User: The target is bacterial peptide deformylase: MRILTIKNKKDLSVLRQKLPFFDLSKAKKSELREVIKQMRAAMKAAPGVGLAANQVGRTERLFVAQVPKSRDSTSDEKFYAILNPKIVKLSEGKIIEEEGCLSVPETYGAVPRAEKVVLEGETLEGKKIRIKAWGLLARVFQHEVDHLDGKTFLDRTKEIYKVEADRRR

The starting antibody Fv, numbered sequentially along each chain, is: VH: QVQLVQSGAEVKKPGASVKVSCKASGYNIYYYPLNWMRQAPGQGLEWMGWILQLGRLTTYADKFQGRVTFTLDTSISTAYMELSRLRSDDTAVYYCARNIETDPSIYKYWGQGTLVTVSS VL: DVVMTQSPLSLPVTLGQPASISCRSSQSRVNSLGQPYLHWYLQKPGQSPQLLIYLASNRASGVPDRFSGSGSGTDFTLKISRVEAEDVGVYYCMQKSGPSFTFGQGTKLEIK

Backbone model:
Amino acid sequence: MRILTIKNKKDLSVLRQKLPFFDLSKAKKSELREVIKQMRAAMKAAPGVGLAANQVGRTERLFVAQVPKSRDSTSDEKFYAILNPKIVKLSEGKIIEEEGCLSVPETYGAVPRAEKVVLEGETLEGKKIRIKAWGLLARVFQHEVDHLDGKTFLDRTKEIYKVEADRRR
Amino acid sequence: QVQLVQSGAEVKKPGASVKVSCKASGYNIYYYPLNWMRQAPGQGLEWMGWILQLGRLTTYADKFQGRVTFTLDTSISTAYMELSRLRSDDTAVYYCARNIETDPSIYKYWGQGTLVTVSS
Amino acid sequence: DVVMTQSPLSLPVTLGQPASISCRSSQSRVNSLGQPYLHWYLQKPGQSPQLLIYLASNRASGVPDRFSGSGSGTDFTLKISRVEAEDVGVYYCMQKSGPSFTFGQGTKLEIK
């Protein structure tokens, strides 16, 4: 499963698409399960902590993530596969963190995000979910929902820096 | 509780290399930038660079570019700083530091320091 | 390239009296929210540096309210409303500029 990048003109067109909500009751869940499995593998191999479906050329509004509930938590990373995600609440307070993206190679930025969010969506099994998130998890949710809305972290900040190429490689 | 515990003091000759370790506890070093600073005897603080495994980002201060290398071993929660072609003016206490949770430019947590002495 | 200049470099103070330290940057740097990338640290004798003030004016957790920071643009000030014995050490300002960080020379605070 190839991860699309903004360096490719056709890939950029796909990355800029806002993915519509879809009716999970009409979807082939076995296909979605396989897509989620492949997205999880691609995310881990890259490596990364989140991946949106349009980053891999899919059109379903879903993302995967694997992160701890907070950066201060030890050990217990949780895997998320969220279908039809929507951020329904954002705190007014913002936090600035360094962000990179698998689809924006050799680049990072200092990106302001809401400290806390409430995310709604569905599991693959069709169960409605509502997640209150803060810290790293809140940041990843905002980052991935942005991808599904056709945005990257480049749209959220002017503080953008290149990773210097290591000529000794 | 976030803690950074550094390796012990070292004595090196000019031209050698030194590798200082920084063992983190209370958090996962994958998700936070880890900075390196130094302080020569009787002098002020000097920033050397930072590394962040999330996104594979590394930044070195211009002064140290080509002589310093930062690495991480996340399986043992340990960061390393290696400084090569040592000179007598590299004699300093070397610190690792981690940012506050809300801004990566703000270093709240510091290691205890590692004295590296470079003498002939 | 950013140059940070602190004044004074040596600051003898009578216990219980106020102290003020100036930091001037050669270049103004702000984050995407307009907050100055300017931070203050205290290094007590024999200790690692500790964060006092971040983004020019915000006290770090556990820092007494007798410490305050102010300023914008290129000119910043750290104030101690009444100096206590535990405040002895070297005070540094630091600025983020792009991916890089620069410390001031330090201000050594001593009790007279």
């Amino acid at each position: 499963m190839r991860i699309l990048t903004i360096k490719n003109k056709k890939d950029l067109s796909v990355l800029r698409q806002k993915l519509p909500f879809f009716d999970l009751s009409k979807a082939k869940k076995s296909e979605l399960r396989e897509v989620i499995k492949q997205m999880r593998a691609a995310m881990k191999a890259a490596p990364g902590v989140g991946l949106a479906a349009n980053q891999v050329g899919r059109t379903e509004r879903l993302f995967v993530a694997q992160v701890p509930k907070s950066r201060d938590s030890t050990s217990d990373e949780k895997f998320y596969a969220i279908l039809n995600p929507k951020i329904v609440k954002l705190s007014e307070g913002k936090i600035i963190e360094e962000e990179g993206c698998l689809s924006v190679p050799e680049t990072y930025g200092a990106v302001p995000r809401a400290e806390k969010v409430v995310l709604e969506g569905e599991t693959l099994e069709g169960k409605k979910i509502r997640i209150k998130a803060w810290g790293l998890l809140a940041r990843v949710f905002q980052h991935e929902v942005d991808h599904l809305d056709g945005k990257t972290f480049l749209d959220r900040t002017k503080e953008i820096y290149k990773v210097e190429a290591d000529r000794r490689r | 509780q976030v803690q950074l515990v550094q390796s012990g003091a070292e004595v090196k000759k000019p031209g050698a290399s030194v590798k200082v370790s920084c063992k983190a506890s209370g958090y996962n070093i994958y998700y936070y930038p880890l900075n390196w600073m130094r302080q020569a005897p009787g002098q002020g603080l000097e920033w050397m660079g930072w590394i962040l495994q999330l996104g594979r980002l590394t930044t070195y201060a211009d002064k140290f570019q080509g002589r310093v290398t930062f690495t991480l071993d996340t399986s043992i929660s340990t960061a390393y700083m290696e400084l090569s072609r040592l000179r007598s003016d590299d004699t300093a206490v070397y610190y690792c530091a981690r940012n506050i949770e809300t801004d990566p430019s703000i270093y709240k947590y510091w290691g205890q320091g590692t004295l590296v002495t470079v003498s002939s | 390239d950013v140059v940070m200049t602190q004044s004074p470099l040596s600051l003898p103070v009578t216990l219980g009296q106020p102290a003020s330290i100036s930091c001037r940057s050669s270049q103004s740097r702000v984050n995407s929210l307009g907050q100055p990338y300017l931070h203050w640290y205290l290094q007590k004798p024999g200790q690692s540096p500790q964060l006092l003030i971040y983004l020019a004016s915000n006290r770090a957790s556990g820092v007494p309210d007798r410490f305050s920071g102010s300023g914008s643009g290129t000119d910043f000030t750290l104030k101690i409303s009444r100096v206590e014995a535990e405040d002895v050490g070297v005070y540094y300002c630091m600025q983020k500029s792009g991916p890089s960080f620069t410390f001031g020379q330090g201000t050594k605070l001593e009790i007279k």

Reply: All structures and binding outcomes here are computational predictions, and none has been measured.

User: If VH p.Leu57Ile + VL p.Ser32Pro is adopted, is it worth keeping for binding purposes?

Reply: Yes, predicted binding improves, and this becomes the best design so far. In CDR-H2, VH Ile57 rests against target Tyr108 and Val163, just as leucine does. In CDR-L1, VL Ser32 touches target Pro112 and makes a backbone hydrogen bond to Glu159. Proline gives up that bond but fits against target Ala110, Pro112 and Glu159. Its rigid ring may suit this patch, though neither mutation can be credited alone.

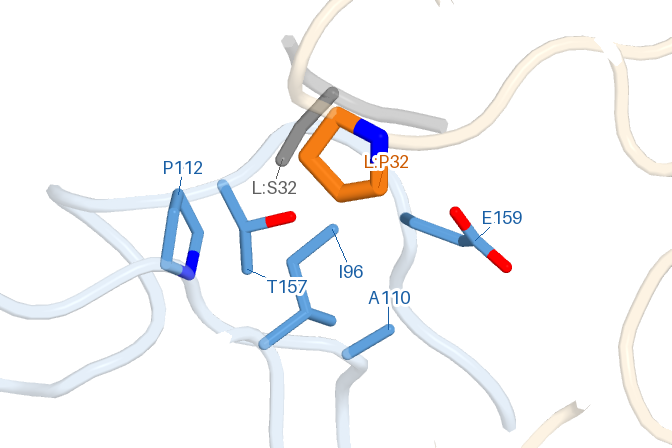
VL p.Ser32Pro is shown with the old side chain in gray, the new one in orange, and target Ile96, Ala110, Pro112, Thr157 and Glu159 in blue. Here and below, any dashes link polar atoms that lie close in one sampled model; the text counts only contacts that most of the models share.

User: Does VL p.Val30Leu bring about stronger binding than the best design so far?

Reply: No, modelled binding is about equal, so valine stays. Either side chain at this CDR-L1 position only grazes target Glu159. That glutamate also loses its hydrogen bond from VL Tyr37 and its salt bridge with VL Lys96, which suggests those links contribute little.

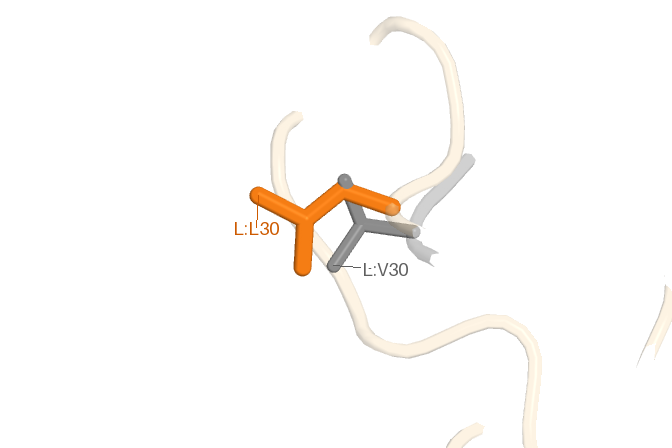
VL p.Val30Leu is shown with no target residue near enough to draw.

User: What happens to binding if we go with VH p.Thr102Ser?

Reply: It is predicted to be roughly unchanged, and threonine stays. Both residues bond backbone to backbone with target Ile96 from CDR-H3. Serine, lacking threonine's methyl group, loses the contact with target Ile95, while neighboring VH Glu101 gains packing and a salt bridge with target Arg71. These changes may offset each other.

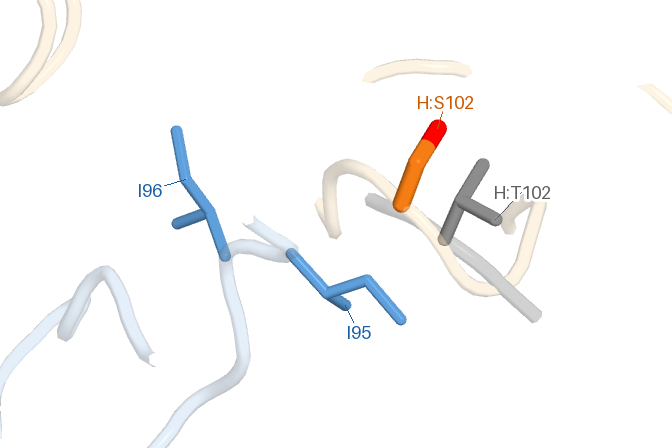
VH p.Thr102Ser is shown beside target Ile95 and Ile96.

User: Would VH p.Gln53Leu count as an affinity-maturing mutation?

Reply: No, computed affinity stays flat, and the mutation is set aside. Neither residue at this CDR-H2 position makes lasting contact with the target, so the added hydrophobic surface apparently has nothing to settle against.

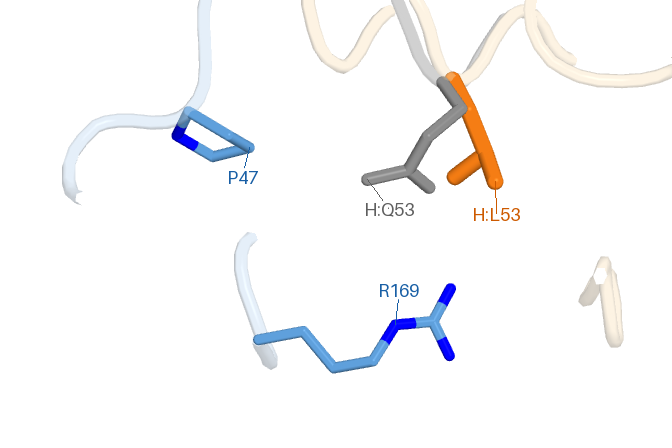
VH p.Gln53Leu is shown with target Pro47 and Arg169.

User: Is binding lost with VH p.Trp50Pro?

Reply: No, it is predicted to hold about level, though with no gain, tryptophan stays. VH Trp50, in CDR-H2, lies against target Glu98 and Tyr108, whereas proline has no stable partner. VH Ile57 also lets go of target Val163, and VL Tyr37 loses its packing and hydrogen bond with target Glu159. The contacts do not explain why these losses cost so little.

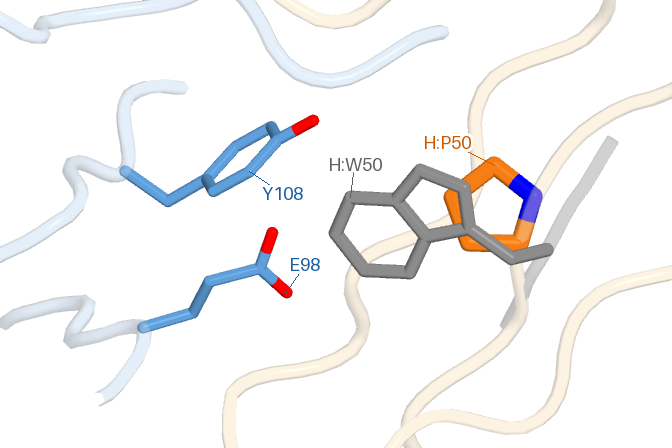
VH p.Trp50Pro is shown with target Glu98 and Tyr108.

User: Would VH p.Trp50Asn be worth keeping?

Reply: Not especially; expected binding barely changes, so it is not carried forward. The small, polar asparagine also gives up tryptophan's contacts. VH Ile57 again leaves target Val163, and VL Lys96 loses its salt bridge with target Glu159. Meanwhile, VH Tyr31 gains packing and a backbone hydrogen bond with target Arg71, and VH Tyr32 bonds to target Asp72. Both replacements suggest that the large ring is dispensable.

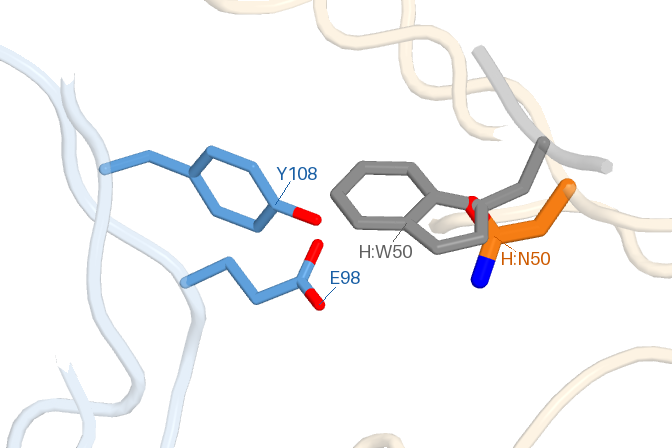
VH p.Trp50Asn is shown with target Glu98 and Tyr108.

User: Does VH p.Arg56Leu give stronger binding?

Reply: No, the prediction roughly matches the best design so far, which keeps arginine. Both side chains lean on target Pro47 from CDR-H2. That contact probably needs only a stretch of hydrocarbon, which either can supply, with little role for the charge.

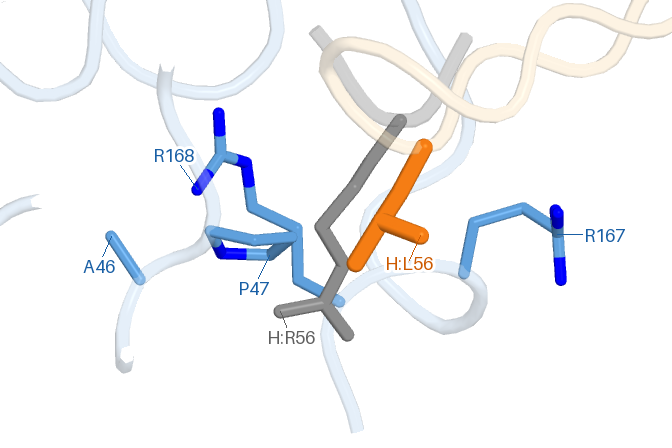
VH p.Arg56Leu is shown with target Ala46, Pro47, Arg167 and Arg168.

User: What happens to binding with VH p.Asp103Leu + VL p.Pro99Gln?

Reply: It gets weaker in the model, and the pair is dropped. In CDR-H3, VH Asp103 only brushes target Ile96, and leucine merely skims Ile95, Ile96 and Glu97. In CDR-L3, VL Gln99 keeps proline's contact with target Tyr161 and adds a hydrogen bond to the backbone of Lys162. These contacts do not account for the decline. A poorly buried leucine or a loop loosened by losing proline could contribute, but this step cannot separate them.

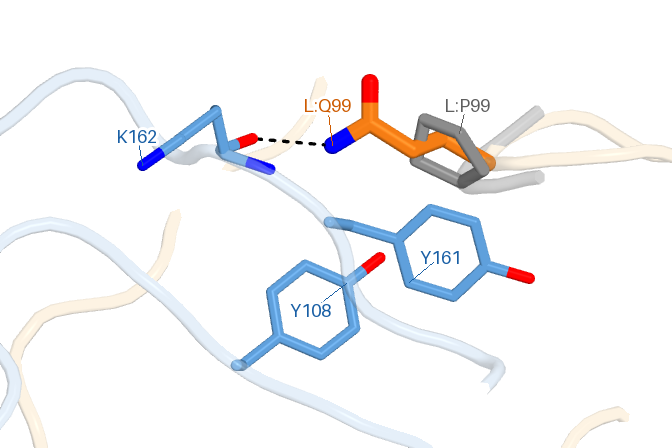
VL p.Pro99Gln is shown with target Tyr108, Tyr161 and Lys162.

User: Would VH p.Asn28Asp + VH p.Ile57Pro mature affinity?

Reply: No, it erodes predicted affinity, so neither is kept. In CDR-H1, VH Asn28 grazes target Thr74, and aspartate makes only glancing contact from Arg71 through Thr74. VH Pro57 still meets target Tyr108 and Val163, but its surroundings shift. VH Trp50 moves from target Tyr108 to Val163, and the backbones of VH Leu54 and Thr58 gain hydrogen bonds to target Tyr108 and Glu164, respectively. VL Pro32 loses target Glu159, and VL Lys96 loses a hydrogen bond to target Tyr161. Proline may reshape CDR-H2 unfavorably, although the aspartate could also be responsible.

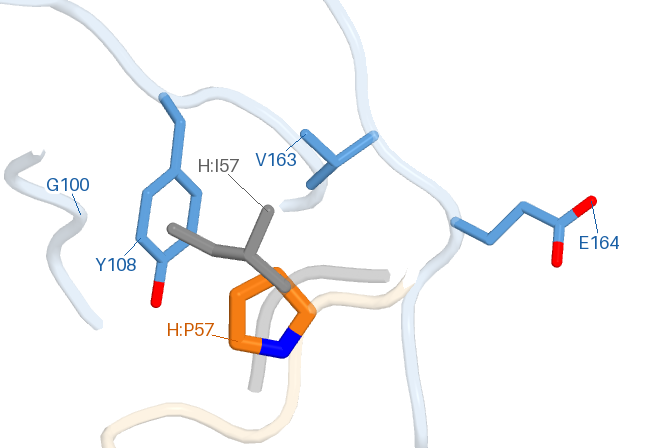
VH p.Ile57Pro is shown with target Gly100, Tyr108, Val163 and Glu164.

User: Is binding lost with VH p.Asn28Thr?

Reply: No, modelled binding is preserved but no better, so asparagine remains. The faint contact with target Thr74 gives way to a hydrogen bond between the backbones of VH Thr28 and target Arg71. A bond in this loop may do little more than replace one with water.

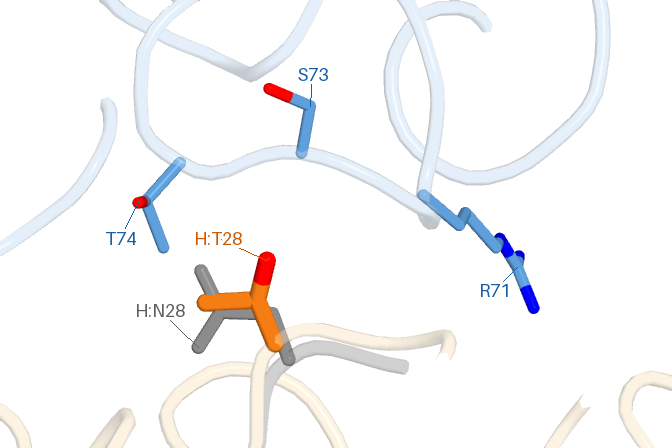
VH p.Asn28Thr is shown with target Arg71, Ser73 and Thr74.

User: If VL p.Tyr37Asn is adopted, is it worth keeping?

Reply: Not especially; computed binding hardly moves, and tyrosine stays. In CDR-L1, VL Tyr37 lies against target Glu159 and hydrogen bonds to it, while the shorter asparagine scarcely reaches it. VL Lys96 gains a salt bridge with target Glu98, which may compensate, or the tyrosine's contacts may simply matter little.

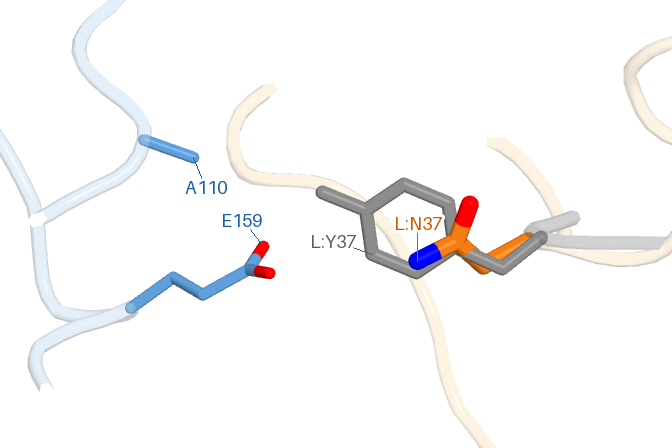
VL p.Tyr37Asn is shown with target Ala110 and Glu159.

User: Does VH p.Gly55Leu bring about stronger binding?

Reply: Yes, stronger binding is predicted, and this becomes the best design so far. Glycine, with no side chain, makes no consistent contact from this CDR-H2 position. Leucine reaches target Glu98 and Glu99 and nestles against them. Glutamates have hydrocarbon stems beneath their charged tips, so the gain plausibly comes from covering more of this strand.

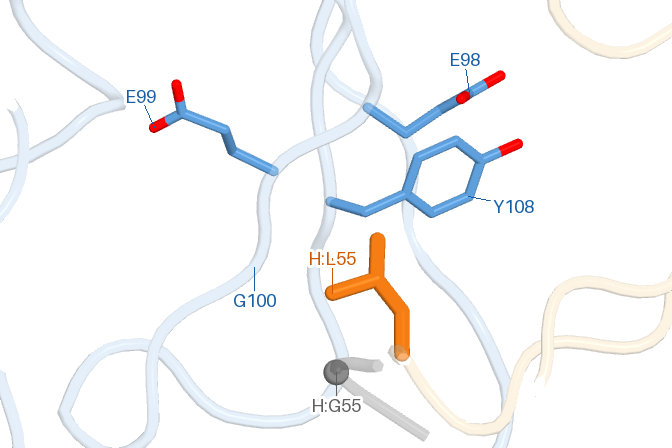
VH p.Gly55Leu is shown with target Glu98, Glu99, Gly100 and Tyr108.

User: What happens to binding if we go with VH p.Leu52Lys?

Reply: Very little, by prediction, so leucine stays. VH Leu52, also in CDR-H2, is only just in contact with target Glu98. Lysine lies along that residue, forms a salt bridge with it and hydrogen bonds to its backbone. The cost of stripping water from the charged groups may cancel the benefit.

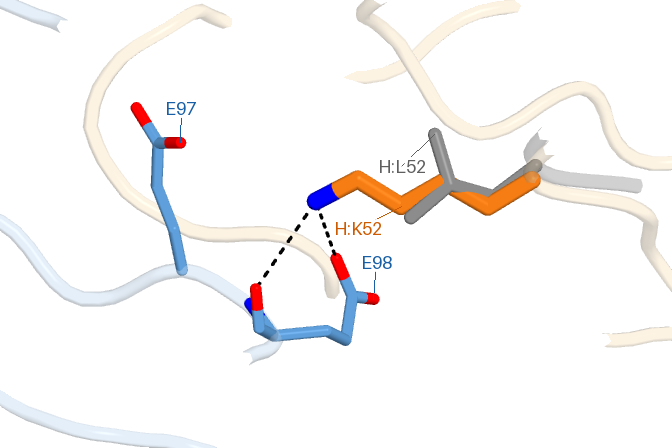
VH p.Leu52Lys is shown with target Glu97 and Glu98.

User: Would VL p.Lys96Arg be considered affinity-maturing?

Reply: Yes, it raises predicted affinity and is kept. In CDR-L3, VL Lys96 forms a salt bridge with target Glu159 and a hydrogen bond to Tyr161. Arginine exchanges both for a salt bridge with target Glu98. Around it, VH Trp50 shifts from target Tyr108 to Tyr161, VH Leu52 closes on target Glu98, and VH Leu55 gains target Tyr108, while VL Gly98 loses a backbone hydrogen bond to target Tyr161. Lysine's bridges to Glu98 in earlier steps bring no net gain, so the benefit may come from arginine's longer reach and broader charged group, together with the repacking.

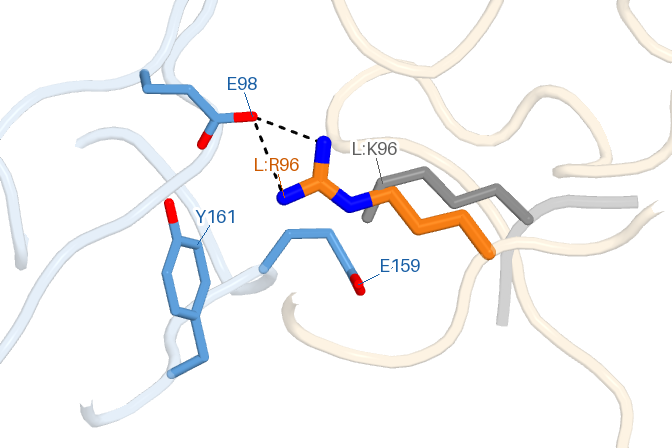
VL p.Lys96Arg is shown with target Glu98, Glu159 and Tyr161.

User: Which variant ranks highest overall?

Reply: The one carrying VH p.Gly55Leu + VH p.Leu57Ile + VL p.Ser32Pro + VL p.Lys96Arg. Its predicted binding is far better than the starting design's, and its interface is modelled with confidence.

Its sequence is: VH: QVQLVQSGAEVKKPGASVKVSCKASGYNIYYYPLNWMRQAPGQGLEWMGWILQLLRITTYADKFQGRVTFTLDTSISTAYMELSRLRSDDTAVYYCARNIETDPSIYKYWGQGTLVTVSS VL: DVVMTQSPLSLPVTLGQPASISCRSSQSRVNPLGQPYLHWYLQKPGQSPQLLIYLASNRASGVPDRFSGSGSGTDFTLKISRVEAEDVGVYYCMQRSGPSFTFGQGTKLEIK

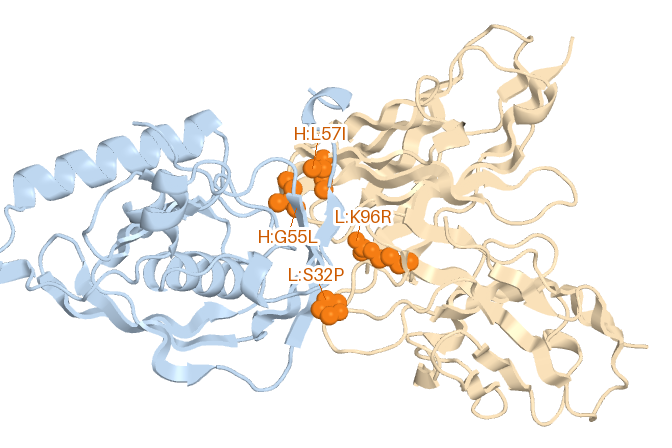
The whole complex is shown with the target in pale blue, the binder in pale orange, and side chains that differ from the start as orange spheres.

User: What does this target want from a binder?

Reply: The predictions favor hydrophobic packing around target Glu98, Glu99 and Tyr108, plus a well-placed positive charge. Leucine at VH 55 and arginine at VL 96 have the clearest support, since each helps as a single mutation. Isoleucine at VH 57, against target Tyr108 and Val163, and proline at VL 32, against the target's Ala110 and Pro112 patch, are supported only as a pair.

The modelled interface also rests on positions not varied here. VH Tyr31 and Tyr32 engage the target loop around Arg71, while VH Pro104, VL Asn31 and VL Leu33 gather around target Ile96. VH 28, 50, 52, 53, 56 and 102 and VL 30 and 37 tolerate the single mutations tried, without improving.

The predictions disfavor proline at VH 57 combined with aspartate at VH 28, and leucine at VH 103 combined with glutamine at VL 99. They give no reward for an extra hydrogen bond or salt bridge as such, and favor adding a hydrophobic side chain where it covers more of the target.